Student: Which surface of this glutathione transferase does the binder cover? I have the two starting sequences here.
Target, a glutathione transferase from Panheteroptera: MVVKVTYFAMTGLGEPIRLMLAVTKTEFEDIRLNKEQWRKLKPTLKSPHLPMLEMDGRTLFQSLSISRYLARKHGLSGSNEEEDLDIDMTADTLEDMRRNVIVHYYQPDSEERNKGLKKSIEETIPFYLKLFEKQLEENNGYLAAGKLTWADIWFLSHSDYLSSLMGQDLLVNFPKLKKHQEALRGLPGIKEYLAKRPPHPQDHRVFFN
Starting binder, a 64-residue minibinder: GLSEEQLDFIFKLLKEFDKFFGDEEIARIFAESVRRRFFEEFDPTGEDRRELQEILDEFIDEYR

The two are predicted to dock like this:
């Protein structure tokens, strides 16, 4: 059976799954829906949740659960319970960063929105990036467990997504995170995936206000 | 029920979502921001609050 990822035409919470499949060199169909296509598809599904992974005769959902599953299959999880705890804490912290930023981004135009975006760029994101850069120092250039794990893939996905929303390279002042990003982008499966990935959709008003 | 002015306020704000690509979580975030601005603008009471929530729930369901 063909492995299929179905999500909207954006990175968001679908991108970690796509990158996990890419880094594991798992061929997959990358289905990117618009709103109208989703409206047509949804009634045909028993459990309509996006992002969705069809794999091994099952329909899977919940991006974190999918990532842990793929990581266990491909040696991208911890070597013991303590390392898996460190990975989970890192992923939960990455989710905190994403949620604390997107709450400001996805609202109607207003001075409140502008202030939230400025706070995201100047305070919220740097706060989290400083923590993650310290983790690289403590973990041999990885975010957890001293080796490549799905936590690193989630960082790659989220930093890329948030940079797109903020309209700038958020890692420019974090040289260890930037080196980490470049190393991950250079991995063969990821490099191939990124070469064919559609461009990020962007809200150009962040760039031009 | 909600007045014509109140409905116009809600739908003008909801239409701004057209500029985004979103999923259910993102739609909920956006809907909550619309709810907050409606409360600030109109300080609604029980029936108006329920009608607002029905509109926002329908909006979110398009992404659920």
């Amino acid at each position: 059976m063909v492995v299929k990822v179905t999500y909207f035409a954006m990175t968001g919470l679908g991108e970690p799954i796509r990158l996990m499949l890419a880094v594991t060199k798992t061929e997959f169909e990358d289905i990117r829906l618009n709103k109208e296509q989703w409206r047509k598809l949804k009634p045909t599904l028993k459990s309509p949740h996006l992002p969705m992974l069809e794999m091994d005769g099952r329909t899977l959902f919940q991006s974190l659960s999918i990532s842990r599953y793929l990581a266990r299959k491909h040696g991208l999880s911890g070597s013991n319970e303590e390392e898996d705890l460190d990975i989970d804490m890192t992923a939960d912290t990455l989710e905190d960063m994403r949620r604390n930023v997107i709450v400001h981004y996805y609202q109607p135009d207003s001075e409140e929105r502008n202030k939230g975006l400025k706070k995201s760029i100047e305070e919220t994101i740097p706060f989290y990036l400083k923590l993650f850069e310290k983790q690289l120092e403590e973990n041999n250039g990885y975010l957890a467990a001293g080796k490549l794990t799905w936590a690193d893939i989630w960082f790659l996905s989220h930093s890329d997504y948030l940079s797109s929303l903020m309209g700038q390279d958020l890692l420019v002042n974090f040289p260890k995170l930037k080196k980490h990003q470049e190393a991950l982008r250079g991995l063969p499966g990821i490099k191939e995936y990124l070469a064919k990935r559609p461009p990020h959709p962007q809200d150009h008003r962040v760039f031009f206000n | 029920g909600l007045s014509e002015e109140q409905l116009d306020f809600i739908f003008k704000l909801l239409k701004e979502f057209d500029k985004f690509f979103g999923d259910e979580e993102i739609a909920r975030i956006f809907a909550e921001s619309v709810r907050r601005r409606f409360f600030e603008e109109f300080d609604p009471t029980g029936e108006d609050r329920r009608e607002l929530q029905e509109i926002l729930d329908e909006f979110i369901d398009e992404y659920r």

Tutor: It covers a mostly helical face with a nonpolar middle and charged edges. In the middle are the target's Met10, Ile102, Val103, Tyr105, Tyr106 and Pro108, with Tyr7 and Phe8 on neighbouring strands. Around them lie Lys35, Lys42 and Arg98, which are positive, and Asp109 and Glu112, which are negative. The binder's first helix runs near Pro108 and Asp109. The loop after it brings Phe20, Phe21 and Asp23 to the tyrosines, Met10 and Pro201. Its second helix lays Ile26, Ile29, Phe30 and Arg37 along the middle, and its third reaches Lys35 and Lys42.

Student: Has any of this been tested in the lab?

Tutor: No. The structures and the verdicts on binding alike come from a structure prediction model, not from an assay. Each design is compared with the best design so far, which at first is the starting binder.

Student: Could you possibly give me your verdict on Ile26 to Phe with Phe30 to Leu: a help, a hindrance, or neither for binding the target?

Tutor: A hindrance, and a large one, by the prediction; the starting binder stays the best design so far. Both positions are on the second helix. Ile26 touches the target's Met10 and Tyr106, while Phe30 touches Tyr106, Gln107 and Pro108. With both changed, the model no longer places the binder with confidence, so there are no new contacts to read. Both new residues are still nonpolar, so the trouble may be one of size and shape, but the pair can't be split into separate blame.

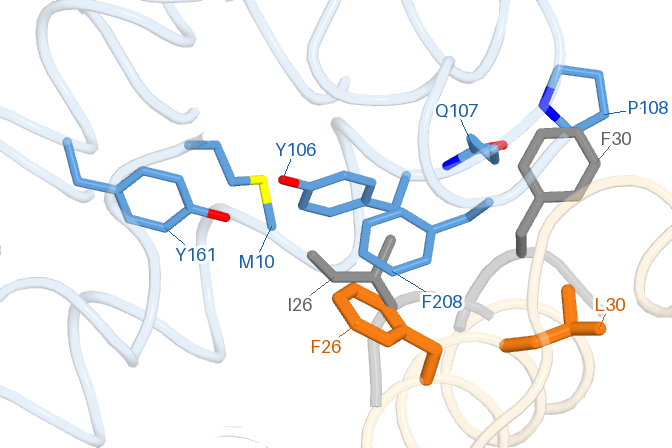
Binder substitutions Ile26 to Phe and Phe30 to Leu, old side chains gray and new ones orange, with target residues including Met10, Tyr106, Gln107 and Pro108 in blue. Each close-up shows one of several predicted models, with close polar atoms joined by dashes; a bond that most other predictions lack is treated as absent in the text.

Student: After Phe21 to Ala together with Arg36 to Phe, how well does this binder bind?

Tutor: Probably much less well than before, so neither substitution is kept. Phe21, in the loop after the first helix, rests against the target's Met10 and Pro201. Arg36, on the second helix, forms a salt bridge with Glu112. Alanine offers far less nonpolar surface, and phenylalanine has no charge to pair with Glu112. Either loss could contribute, but the model gives no trustworthy pose and the two were changed together.

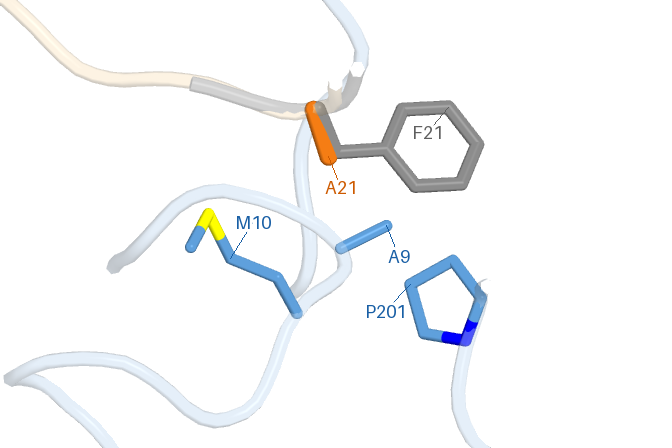
Binder substitution Phe21 to Ala, laid onto the earlier design's pose, near target residues Ala9, Met10 and Pro201.

Student: Answer with up, down, or flat: how does the variant with Glu16 to Asp and Glu62 to Phe affect binding?

Tutor: Down, the model expects, though not as steeply as the previous two. The starting binder remains the best design so far. On the first helix, Glu16 touches Pro108, and its side chain hydrogen-bonds to the backbone of Asp109. The shorter Asp16 keeps no lasting contact with the target. On the third helix, Glu62 has a salt bridge with Lys35; Phe62 instead lies against Lys35, Trp38 and Arg39, and its backbone hydrogen-bonds to Trp38 and Lys42.

Student: So position 62 gains contacts, yet the design gets worse?

Tutor: Yes. The binder's Lys19 also loses its salt bridge with Asp109. The contacts don't tell us how much each substitution matters.

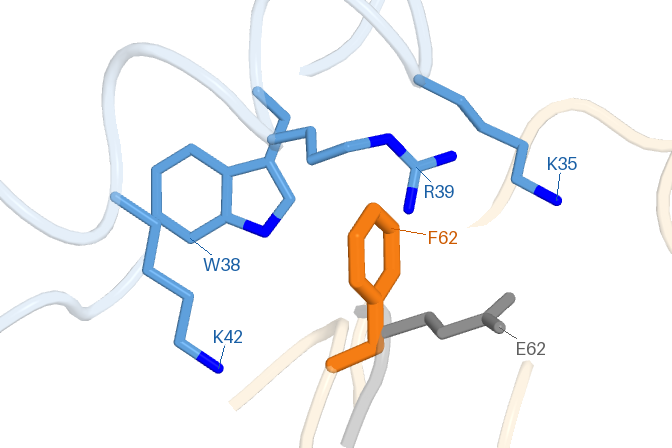
Binder substitution Glu62 to Phe, with target residues Lys35, Trp38, Arg39 and Lys42.

Student: I hope you don't mind my asking, but does Phe20 to Tyr reduce how well the binder holds onto the target?

Tutor: No, the predicted hold is about the same. That is no gain, so Phe20 stays in the best design so far. Phe20 sits in the loop against the target's Tyr105 and Tyr106. Tyr20 keeps both contacts, adds one with Arg205, and its side chain hydrogen-bonds to the backbone of Gln107. The likely reason for so little change is that the aromatic ring is kept; the extra contacts bring no visible benefit.

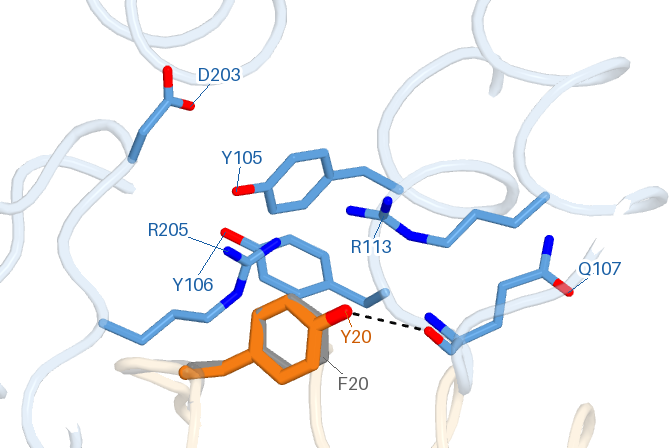
Binder substitution Phe20 to Tyr, with target residues including Tyr105, Tyr106, Gln107 and Arg205.

Student: Does Phe20 to Leu, made along with Phe30 to Thr, reduce the binder's affinity for the target?

Tutor: Yes, the prediction is that it reduces it greatly, and the pair is dropped. Leu20 is nonpolar but has no ring to set against Tyr105 and Tyr106. Thr30 is smaller and more polar than the phenylalanine that touches Tyr106, Gln107 and Pro108. Both changes remove aromatic surface, which may be why the model loses confidence in the pose. Which one matters more is unknown.

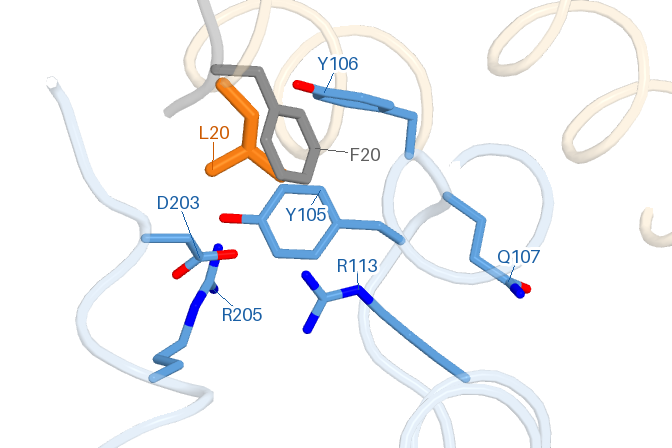
Binder substitution Phe20 to Leu, laid onto the earlier design's pose, near target residues including Tyr105, Tyr106 and Gln107.

Student: Does Phe20 to Arg impair binding of this binder to the target?

Tutor: Yes, binding is predicted to be badly impaired, and Phe20 stays. This time the substitution is alone, so the result belongs to position 20. Arginine puts a positive charge where a nonpolar ring met two tyrosines, and the model finds no pose it trusts. A plausible reason is that the charge is poorly suited to this largely aromatic spot.

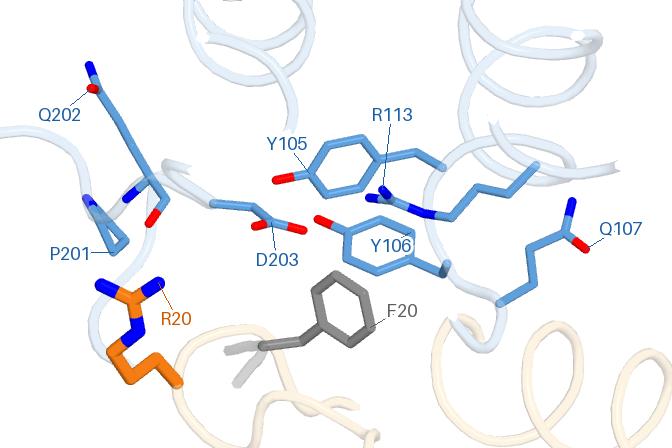
Binder substitution Phe20 to Arg, laid onto the earlier design's pose, near target residues including Tyr105, Tyr106 and Gln107.

Student: Could you possibly give me your verdict on Ile26 to Ser with Arg36 to Glu: a help, a hindrance, or neither?

Tutor: A hindrance, and again a large one in the model's view; the starting binder is still the best design so far. Ser26 is small and polar where Ile26 met Met10 and Tyr106. Glu36 reverses the charge that paired with the target's Glu112, so two negative groups could now face each other. Both changes look unfavourable on chemical grounds, but no reliable pose shows how they act, and they can't be separated.

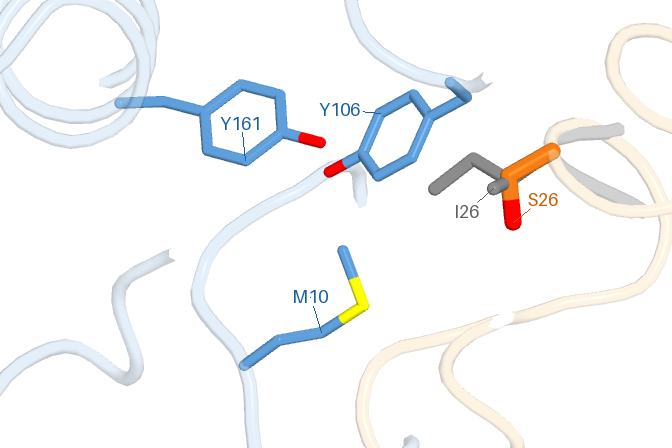
Binder substitution Ile26 to Ser, laid onto the earlier design's pose, near target residues Met10, Tyr106 and Tyr161.

Student: After Lys19 to Asn and Arg37 to Ile, how well does this binder bind?

Tutor: Probably far less well than before, so both are discarded. Lys19, near the end of the first helix, has a salt bridge with Asp109 and lies against Arg205. Asn19 has only a faint contact, with Phe207. Arg37, on the second helix, hydrogen-bonds through its side chain to Gln107, Ser110 and the backbone of Pro108 and Asp109. Ile37 keeps only the contact with Pro108. Arg36 also swaps its salt bridge with Glu112 for a hydrogen bond to Gln107. The likely cost is in lost polar and charged contacts, shared between the two positions in a way we can't measure.

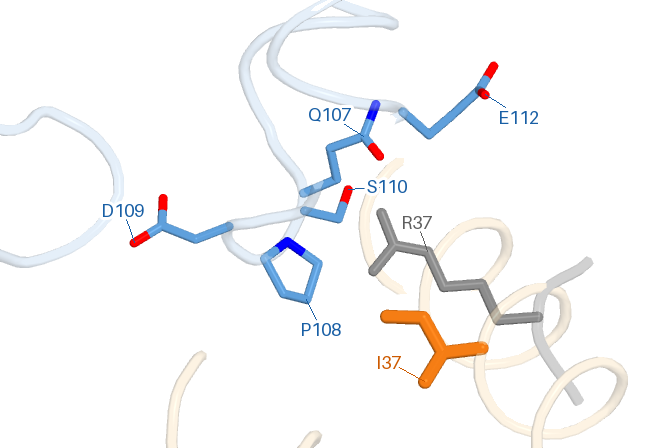
Binder substitution Arg37 to Ile, with target residues Gln107, Pro108, Asp109, Ser110 and Glu112.

Student: Then take position 37 alone. Answer with up, down, or flat: how does the Arg37 to Ala variant affect binding?

Tutor: Down, by the prediction, but by less than the pair with Asn19. Arg37 is retained. Ala37 makes no lasting contact with the target, so all of the arginine's hydrogen bonds go, and the neighbouring Arg36 loses its salt bridge with Glu112 as well. Alanine's short side chain can't form side-chain hydrogen bonds, which probably explains much of the drop.

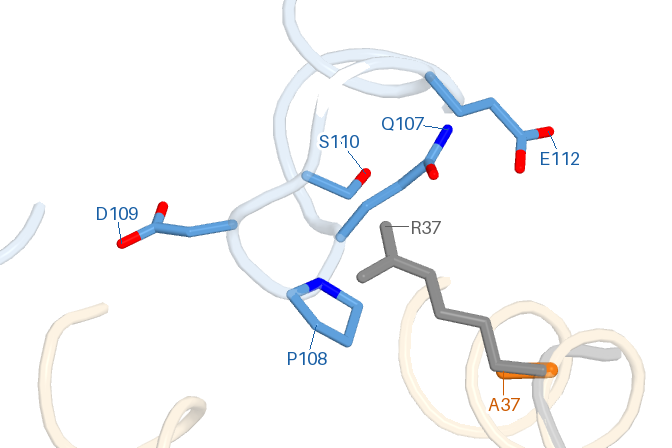
Binder substitution Arg37 to Ala, with target residues Gln107, Pro108, Asp109, Ser110 and Glu112.

Student: I hope you don't mind my returning to the loop, but does Phe20 to Asp reduce how well the binder holds onto the target?

Tutor: Yes, the predicted hold is greatly reduced, and Phe20 stays once more. Asp20 is small and negatively charged, and it offers no ring to Tyr105 and Tyr106. The model again has no pose it trusts. Since Arg20 fared just as badly with the opposite charge, the sign of the charge seems to matter less than the loss of a nonpolar ring.

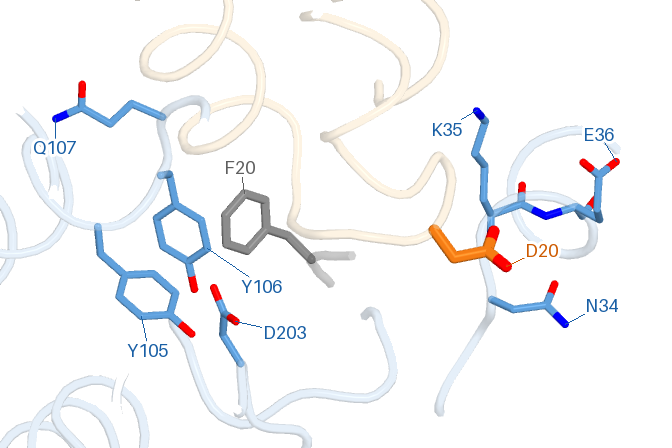
Binder substitution Phe20 to Asp, laid onto the earlier design's pose, near target residues including Lys35, Tyr105, Tyr106 and Gln107.

Student: Does Leu13 to Phe reduce the binder's affinity for the target?

Tutor: Yes, it is predicted to reduce it by a large margin, and Leu13 is kept. Leu13 lies on the first helix against Pro108, and Phe13 still touches that proline. The losses are elsewhere: Lys19 no longer pairs with Asp109, and Asp23 no longer rests against Tyr7. Perhaps the bulkier ring shifts the binder slightly, though the contacts alone don't account for so large a fall.

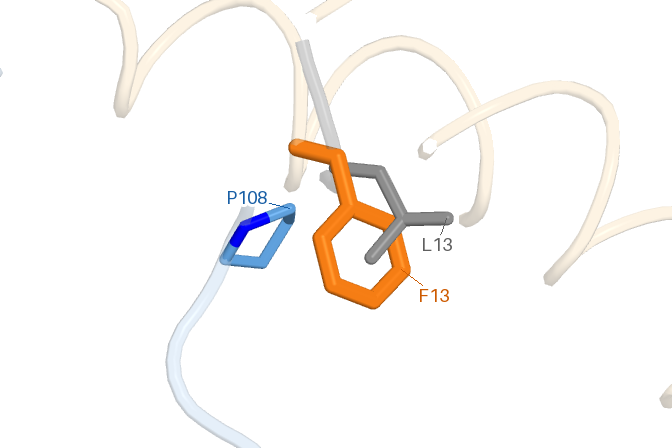
Binder substitution Leu13 to Phe, with target residue Pro108.

Student: Does Glu16 to Gln impair binding of this binder to the target?

Tutor: No, it is predicted to improve binding, and this variant becomes the best design so far. Gln16 keeps what Glu16 had: the contact with Pro108 and the side-chain hydrogen bond to the backbone of Asp109. What disappears is the negative charge close to the negatively charged Asp109. Relief of that repulsion is the likely reason. On the third helix, Tyr63 also gains contact with the target's Phe8.

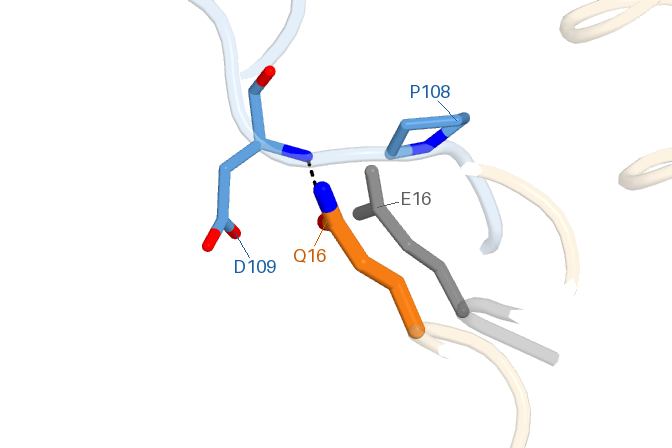
Binder substitution Glu16 to Gln, with target residues Pro108 and Asp109.

Student: Starting from the Gln16 design, could you possibly give me your verdict on Phe21 to Leu with Ser33 to Gly: a help, a hindrance, or neither?

Tutor: A help, the model predicts, so both join Gln16 in the new best design so far. In the Gln16 design, Phe21 touches Ala9 and Pro201, and its backbone hydrogen-bonds to Gln202. Leu21 touches Met10 and Pro201 instead. On the second helix, Ser33 rests against Gln107, while Gly33 has only slight contact with Gln107 and Pro108.

Student: Is that a clear gain in contacts?

Tutor: Not really. Gln16 now touches Asp109 too, but Leu13 loses Pro108, Phe30 loses Tyr106, and Arg36 loses its salt bridge with Glu112. The contacts don't explain the improvement, and the two substitutions share whatever credit there is.

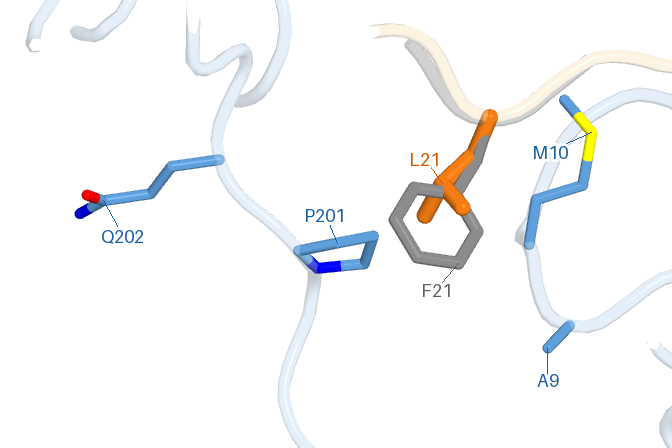
Binder substitution Phe21 to Leu, with target residues Ala9, Met10, Pro201 and Gln202.

Student: After Asp23 to Trp, how well does this binder bind?

Tutor: Probably far less well than before, so Asp23 stays. Asp23, in the loop, hydrogen-bonds to the target's Tyr7 and touches Tyr7 and Phe8. Tryptophan is much larger and lacks the acidic group, and the model loses its confident pose. Size, the missing hydrogen bond, or both could be responsible.

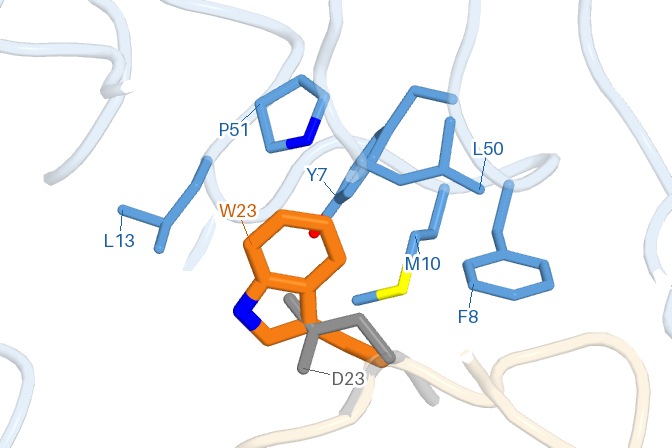
Binder substitution Asp23 to Trp, laid onto the earlier design's pose, near target residues including Tyr7, Phe8 and Met10.

Student: Answer with up, down, or flat: how does the variant with Lys19 to Tyr and Arg64 to His affect binding?

Tutor: Down, according to the prediction, and neither is carried forward. In the best design so far, Lys19 has no lasting contact with the target; Tyr19 gains one with Arg205. His64, at the binder's end, keeps the backbone hydrogen bonds to Trp38 and Lys42 that Arg64 makes. Meanwhile Glu62 loses its contact with the side of Lys35, and Tyr63 loses Phe8. Those losses fit the decline, but they can't be assigned to either substitution.

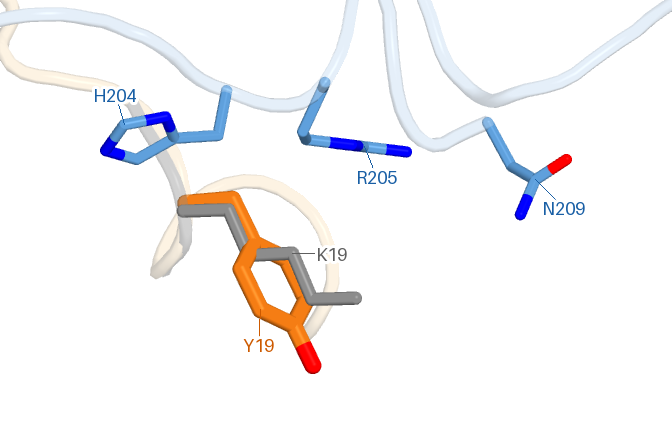
Binder substitution Lys19 to Tyr, with target residues His204, Arg205 and Asn209.

Student: I hope you don't mind my asking, but does Ile29 to Met reduce how well the binder holds onto the target?

Tutor: Yes, the hold is predicted to be reduced, and Ile29 remains. Ile29, on the second helix, fits against Ile102, Val103 and Tyr106. Met29 keeps the first two, loses Tyr106, and has a backbone hydrogen bond to Gln107. The third helix again loses the contacts of Glu62 with Lys35 and of Tyr63 with Phe8. Methionine is nonpolar too, so its longer, more flexible shape may be what suits this spot less well.

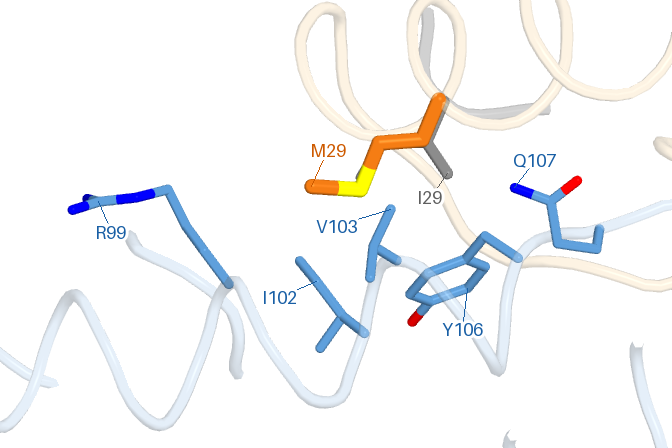
Binder substitution Ile29 to Met, with target residues Arg99, Ile102, Val103, Tyr106 and Gln107.

Student: Does Gln16 to Phe, paired with Tyr63 to His, reduce the binder's affinity for the target?

Tutor: Yes, the model expects a large reduction, and both are rejected. Phe16 can't make the side-chain hydrogen bond that Gln16 makes to the backbone of Asp109. His63 replaces a tyrosine that touches Phe8 and Lys35. No dependable pose remains, so the share of each is unknown.

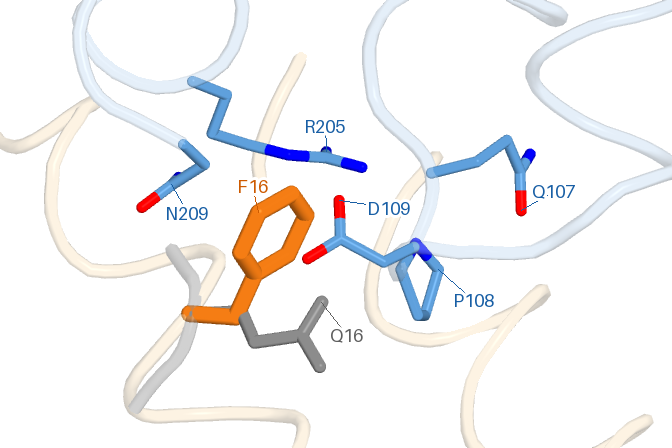
Binder substitution Gln16 to Phe, laid onto the earlier design's pose, near target residues including Gln107, Pro108 and Asp109.

Student: Which design finishes as the best, then?

Tutor: The one with Gln16, Leu21 and Gly33, which is predicted to bind better than the starting binder.
Final binder: GLSEEQLDFIFKLLKQFDKFLGDEEIARIFAEGVRRRFFEEFDPTGEDRRELQEILDEFIDEYR

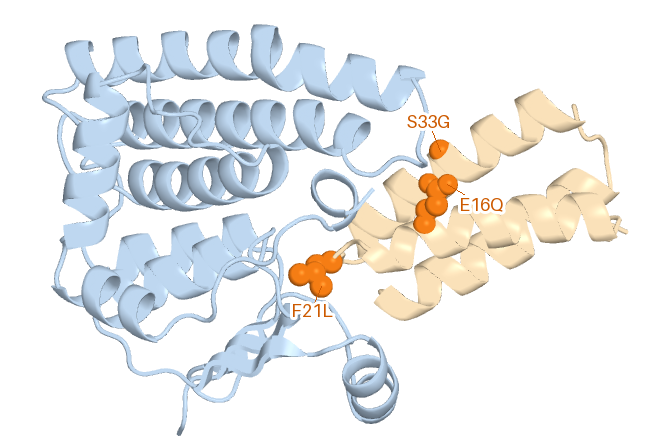
The whole final complex, target in pale blue and binder in pale orange, with the side chains that differ from the start as orange spheres.

Student: What does this target want from a binder?

Tutor: The predictions favor an aromatic ring at position 20, against Tyr105 and Tyr106. Phenylalanine and tyrosine do about equally well there, and either charge is very costly. Leucine also fails, but only alongside a change at 30. At 29, isoleucine is favored over methionine. Keeping Ile26 and Phe30 looks sensible, though both were only ever changed in pairs.

Student: And the polar positions?

Tutor: Near Asp109, the predictions favor a neutral glutamine at 16, which keeps its hydrogen bond without adding a negative charge. They favor arginine at 37 for its hydrogen bonds, and aspartate at 23 beside Tyr7. On the third helix, Glu62 pairs with Lys35 and Tyr63 touches Phe8; both seem worth keeping, on less certain evidence.

Student: Where is there more freedom, and what should I avoid?

Tutor: Position 21 accepts leucine when 33 is glycine, while alanine at 21 fails alongside a change at 36. The Arg36 salt bridge may be dispensable, since the best design lacks it, and position 19 remains unsettled. Avoid charge against the two tyrosines, extra negative charge beside Asp109, and bulkier rings at 13 or 23. And don't simply count contacts: some variants gain them and are still predicted to bind less well.